A nanobody against a Proteus mirabilis tail fiber assembly protein

The target is a tail fiber assembly protein from Proteus mirabilis: MIESIKNIRQHREIPLSKGVECEVKFSEFDSFIPYFALSDDCELLGREVYQHCLSGYYGDILPPLPLTNEELVAIEKNTQQTLLQEALHNIILLKDAQDGGYIEPEDIPRLIAWQKYRYELTKVDFSTYPNIQWPKKPE

The starting nanobody, numbered sequentially rather than by an antibody scheme, is: QVQLVESGGGLVQAGDSLRLSCAASGRTSSLFFMGWFRQAPGKERERVASINLKFGLIDYADSVKGRFTISRDNAKRTLYLQMNTLKPEDTAVYYCAAVDYSAKAYWGQGTQVTVSS

The predicted pose of the binder on its target:
Amino acid sequence: MIESIKNIRQHREIPLSKGVECEVKFSEFDSFIPYFALSDDCELLGREVYQHCLSGYYGDILPPLPLTNEELVAIEKNTQQTLLQEALHNIILLKDAQDGGYIEPEDIPRLIAWQKYRYELTKVDFSTYPNIQWPKKPE
Amino acid sequence: QVQLVESGGGLVQAGDSLRLSCAASGRTSSLFFMGWFRQAPGKERERVASINLKFGLIDYADSVKGRFTISRDNAKRTLYLQMNTLKPEDTAVYYCAAVDYSAKAYWGQGTQVTVSS
């Protein structure tokens, strides 16, 4: 039997219509237990906890927890990967033209700038977070 | 019905490691939660580490984060607590606990862990 619920919180990735985080105290257990309640849980207990969380009886649904520094650094690492892929995309036609011997003279410095930018991206030091030094993207 | 039996406790020095085991028997497929709790003399029992078996969600008390690791061997129906860098304040009776989908709780008898300075 559900005795109490506290710390009801929206999950960062799962919409509230599908799930909610909380802590549940059961009458036969002397501690609150972390619980991830799903609206369509195959078990009756899970659906009951979800319904109680959304009822308003046990308090407001808090916003999702803030990202940790580790998670924030991971976002910056994903940014690096996105920028590396963008740099490759901008290089590929210019490099093909250079290798084929038909690159136009005004595009040679553009190719070099993108190649240098791509190299400098590999040198980004994530230990300086939140003050990460990013190379300037070519025009 | 579920039975829980702890083992692996003992007397160790500060900085040592221990691994606790909790053997589960009976209707263990009905469990959605397992965890380790501890109670020092004169203190209330507190949660140390837990796992939601349905989602694999693991949670630790702040006092043990980075030092303790909870894990489970589904084939052996055994819950483990790896306790590294033990401190005198970790001295307690350690209990294995479980909760089933009927919201029924199960507790082991406990195993003593004593950490000398």

All structures and binding effects described here are computed predictions, and none is an experimental finding.

The first variant, A103I in the binder's CDR3, is predicted to be a stronger binder than the starting design. Alanine touches only target F26, whereas isoleucine also reaches target E28 and L45, and plausibly covers more nonpolar surface. Elsewhere, binder F55 and L57 gain contact with target Y35, and binder R45 loses its salt bridge to target D30. This variant becomes the working design.

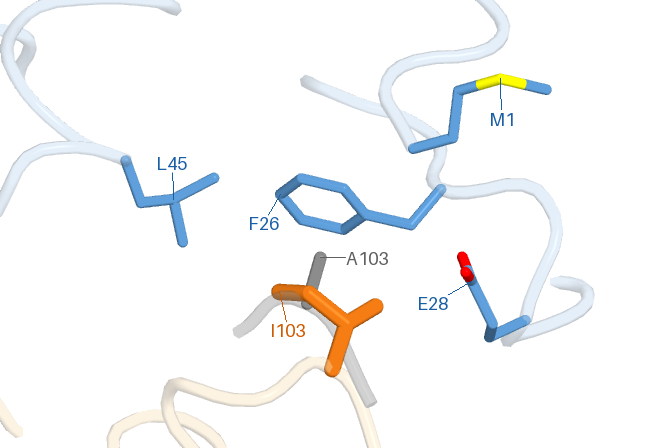
A103I beside target M1, F26, E28 and L45, with the old side chain gray, the new one orange and target residues blue. Each close-up shows one of several predicted models, with close polar atoms joined by dashes; some don't hold up in repeat predictions, and the text doesn't count them.

With F55I in place in CDR2, the binder is expected to bind much worse. The phenylalanine rests against target Y35 and F36, and the variant has no reliable binding pose. In this background, a smaller branched side chain may be a poor substitute for a ring among aromatic neighbors. F55 stays.

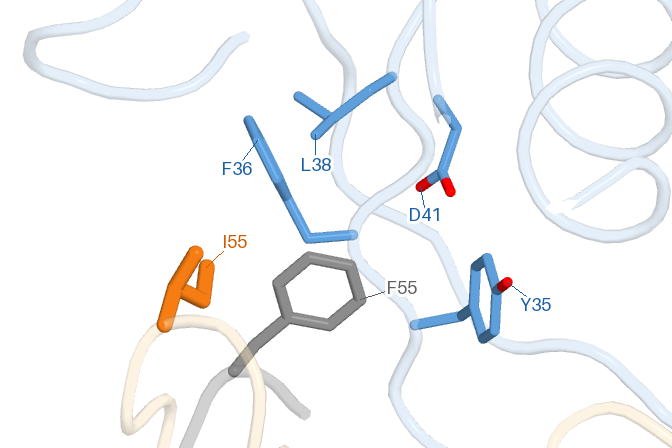
F55I with target Y35, F36, L38 and D41.

The form carrying L31N, I103A and K104R is modelled to grip the target less tightly. Binder L31 and K104 have no steady target contacts, while I103 meets target F26, E28 and L45. Undoing the earlier gain could account for the loss, but the replacements are not separated and the new pose is uncertain. None is kept.

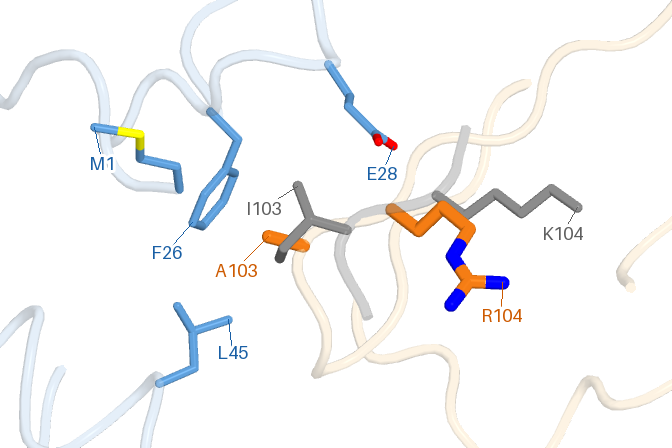
I103A and K104R near target M1, F26, E28 and L45.

For L57V, Y101P and A105S together, the prediction is a large loss in affinity. In the working design, L57 lies against target P34 and Y35, Y101 against target E43, and A105 against target F29. Valine shortens a side chain, proline constrains the CDR3 backbone, and serine brings a hydroxyl to a nonpolar contact. Any of these could contribute, and the variant is dropped.

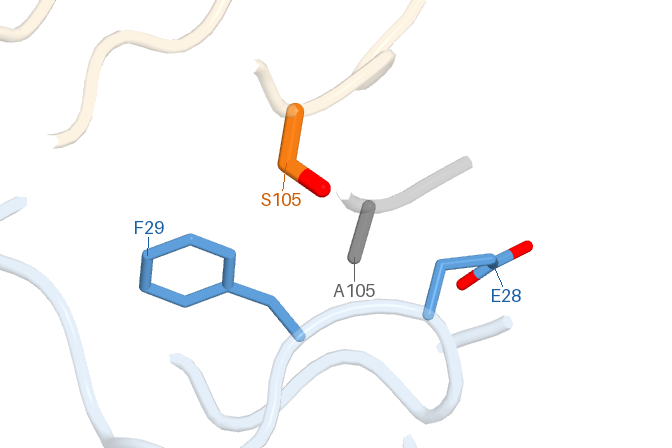
A105S next to target E28 and F29.

When Y101N is examined alone, the computed result is a loss relative to the working design. The CDR3 tyrosine lies against target E43, which the shorter asparagine only grazes. Reduced contact is a likely cost in this setting, and Y101 is retained.

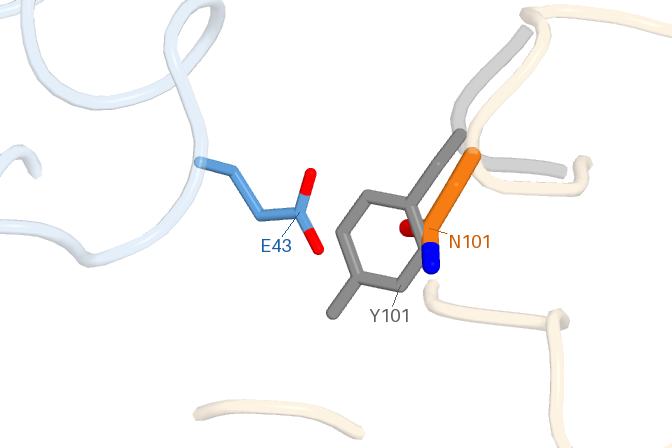
Y101N with target E43.

F55N seems to diminish predicted affinity sharply. A small polar amide replaces the CDR2 ring that meets target Y35 and F36, and no dependable pose emerges. That aromatic surface probably prefers a nonpolar partner. The working design is unchanged.

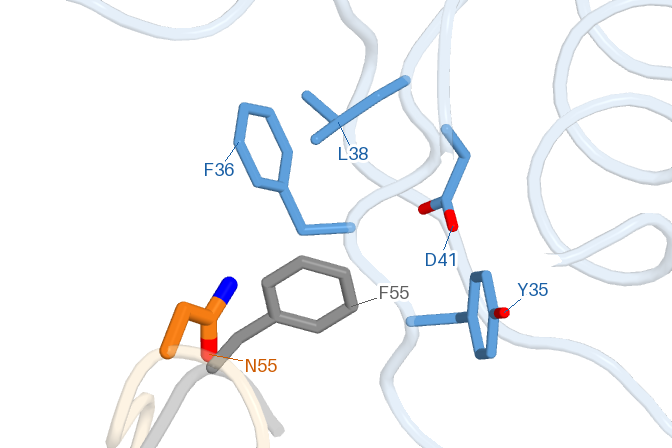
F55N beside target Y35, F36, L38 and D41.

The variant combining F33I, L57S and Y101F is predicted to be a much weaker binder. It removes the CDR1 ring that contacts target F29 and I33, the leucine next to target P34 and Y35, and the hydroxyl of the tyrosine beside target E43. Lost nonpolar packing is a reasonable explanation, though no single replacement can be blamed. All are discarded.

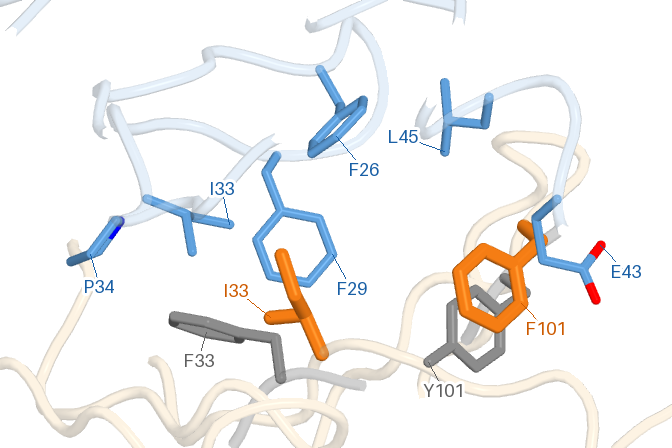
F33I and Y101F among target F26, F29, I33, P34, E43 and L45.

With A105D in CDR3, the binder is expected to bind far worse. The alanine sits against target F29, and the variant cannot be placed with confidence. Aspartate would bring a negative charge to that ring, between the target's acidic E28 and D30, so both desolvation and repulsion may count against it. A105 stays.

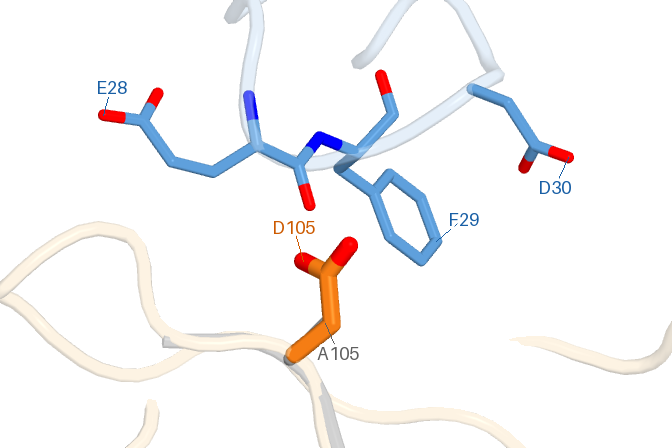
A105D laid onto the earlier design's pose, with target E28, F29 and D30.

The V99I form is modelled to hold the target less tightly. This CDR3 valine contacts target F29 and I33. Isoleucine keeps the chemistry and adds just one carbon, so the loss suggests limited room, although the new pose is too uncertain to show a clash. Valine is retained.

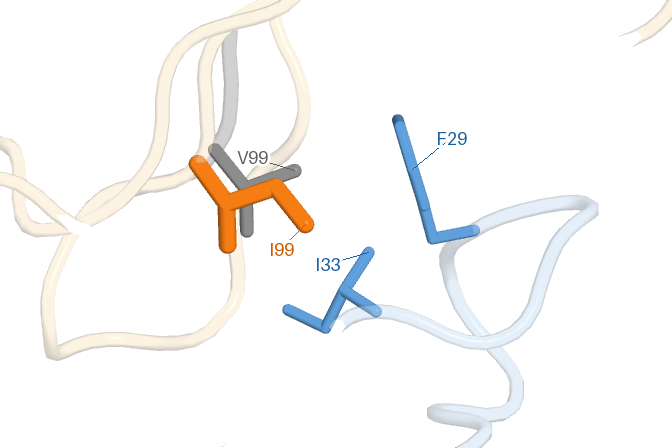
V99I against target F29 and I33.

For L57Y, V99Y and Y101N, the predicted reading is a large drop in affinity. Bulky rings replace the leucine at target P34 and Y35 and the valine at target F29 and I33, alongside a replacement already unfavorable by itself. Crowding at binder position 99 would agree with the previous variant, but there is no trustworthy pose to confirm it. The set is rejected.

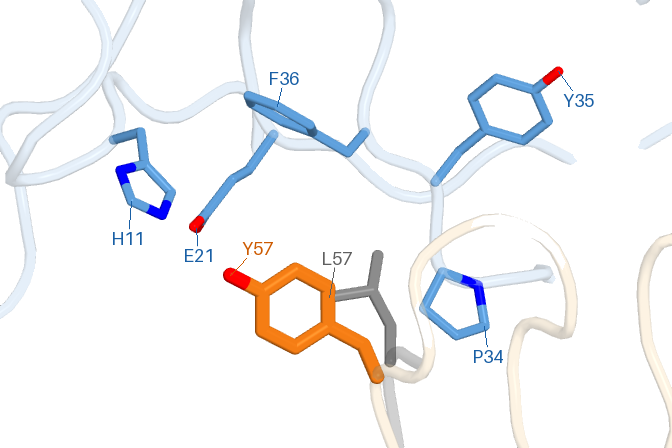
L57Y laid onto the earlier design's pose, with target H11, E21, P34, Y35 and F36.

When F32Y, N52R and Y101F are examined together, the computed result is a large loss against the working design. Binder F32 in CDR1 nestles among target F26, I33, Y35 and L45, and binder N52 in CDR2 hydrogen-bonds to the backbone of target P34. An added hydroxyl may suit the nonpolar site poorly, and a long arginine may forfeit the hydrogen bond. Neither effect is separated from the change beside target E43, and nothing carries forward.

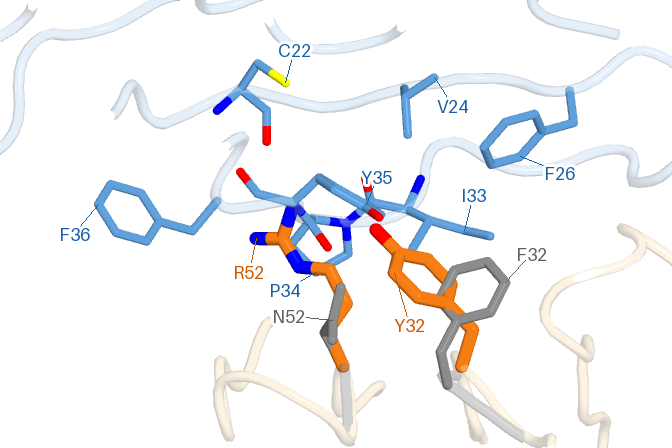
F32Y and N52R laid onto the earlier design's pose, with target residues including F26, I33, P34 and Y35.

The combination of F33L, A97V and I103L seems to weaken predicted affinity greatly. Binder F33 and A97 both touch target F29, while I103 lies by target F26, E28 and L45. Every new side chain is still hydrophobic, yet no convincing pose results, which suggests that shape matters at one or more of these sites. The working design stands.

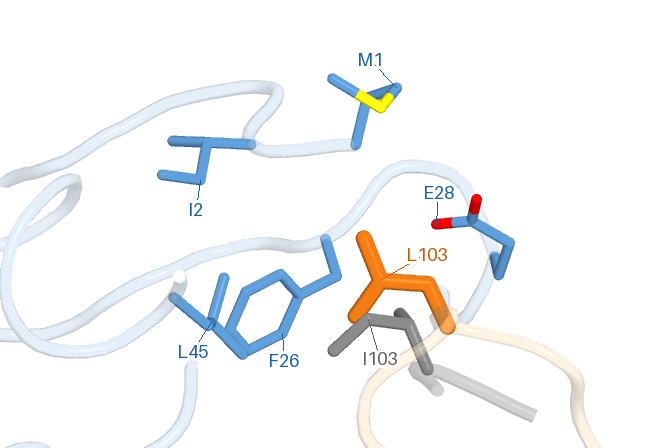
I103L with target M1, I2, F26, E28 and L45.

As a variant of the working design, A105Y is predicted to be a far weaker binder. A large ring replaces the methyl group against target F29, and the binding mode becomes uncertain. Taken with A105D, this points to a site suited to a small side chain. Alanine is kept.

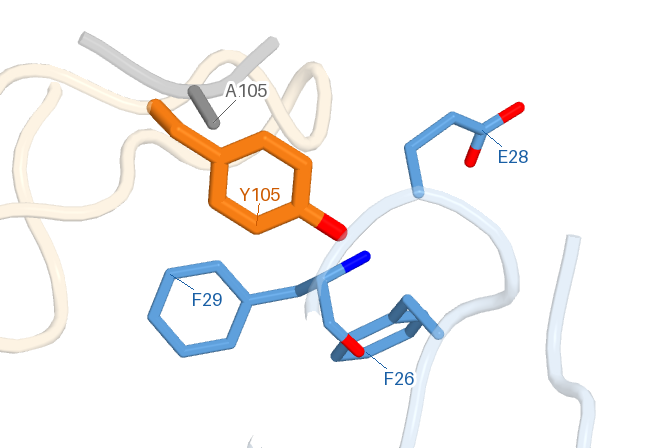
A105Y near target F26, E28 and F29.

With F55I, Y101N and I103A in place, the binder is expected to bind much better. I55 keeps the contacts with target Y35 and F36 and adds P34, and N101 now rests against target E43. A103 gives up target E28 but retains F26 and L45, and it meets target M1 through both packing and a hydrogen bond between backbones. Binder R45 regains its salt bridge to target D30, K54 reaches target Y35, and V99 reaches target F26. Some contacts lapse, including binder F32 with target I33 and binder L57 with target P34.

F55I and Y101N are each unfavorable alone when I103 is present, and alanine is the poorer choice at 103 in the starting sequence. The effects therefore do not simply add. Smaller side chains at all three sites may let the binder seat differently, but no one replacement earns the credit. This variant becomes the working design.

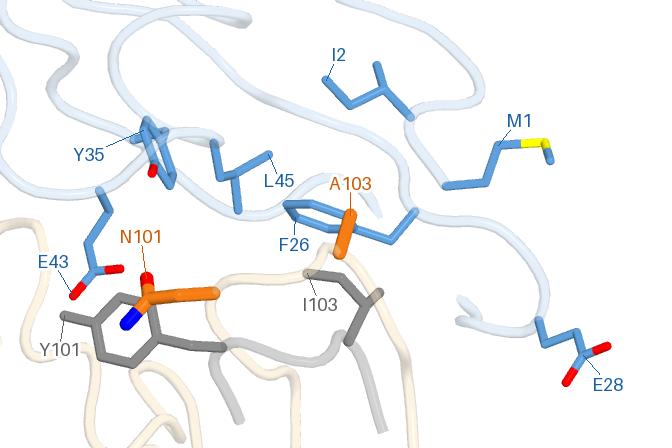
I103A and Y101N with target M1, I2, F26, E28, Y35, E43 and L45.

The form with L57I, N101Y and K104R is modelled to grip far less tightly than the new working design. Binder L57 now has no steady contact, K104 only brushes target M1, and N101 meets target E43. Restoring the tyrosine may disturb the new seating, but without a reliable pose the contacts do not settle the cause. The replacements are dropped.

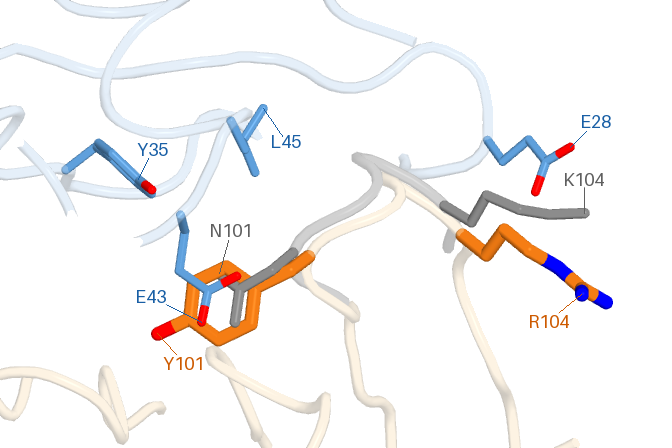
N101Y and K104R with target E28, Y35, E43 and L45.

For V99E, the prediction is a steep loss in affinity. The valine is surrounded by target F26, F29 and I33, and the glutamate variant finds no clear pose. Burying a longer, charged side chain in that hydrophobic cluster is probably costly. V99 stays.

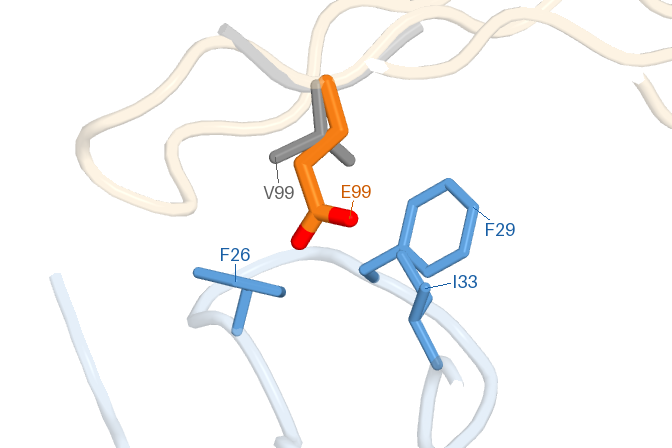
V99E laid onto the earlier design's pose, with target F26, F29 and I33.

The best design overall comes from the F55I, Y101N and I103A variant. Because position 103 returns to alanine, it differs from the start only by F55I and Y101N. It is predicted to bind far better than the start, with moderate confidence in the modelled interface.

Its sequence is: QVQLVESGGGLVQAGDSLRLSCAASGRTSSLFFMGWFRQAPGKERERVASINLKIGLIDYADSVKGRFTISRDNAKRTLYLQMNTLKPEDTAVYYCAAVDNSAKAYWGQGTQVTVSS

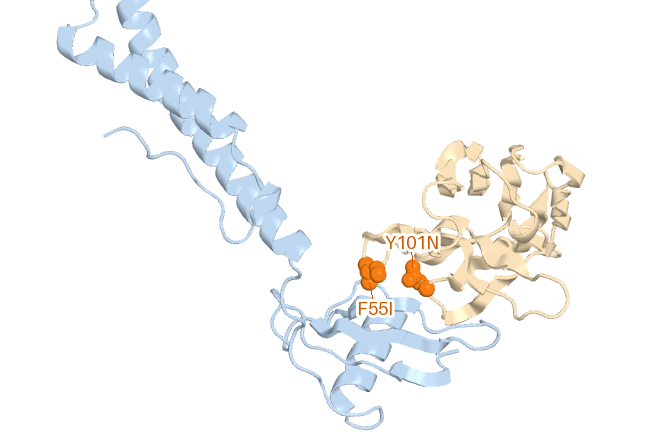
The whole final complex, with the target pale blue, the binder pale orange and the side chains that differ from the start as orange spheres.

The predictions favor a binder that fits closely around target F26, F29 and I33, using aromatic side chains at binder F32, F33, F37 and W107 and compact nonpolar ones at A97, V99, A103 and A105. A neighboring patch, target P34, Y35 and F36, favors a hydrophobic residue at binder position 55. Polar contacts complete the modelled interface: binder R45 and K54 form salt bridges with target D30 and D41, and binder N52 and W107 hydrogen-bond to the target backbone at P34 and E28.

The predictions disfavor extra bulk or negative charge at binder positions 99 and 105, and a small polar residue at 55. They favor I55, N101 and A103 as a set, so side chains at these positions are best judged together.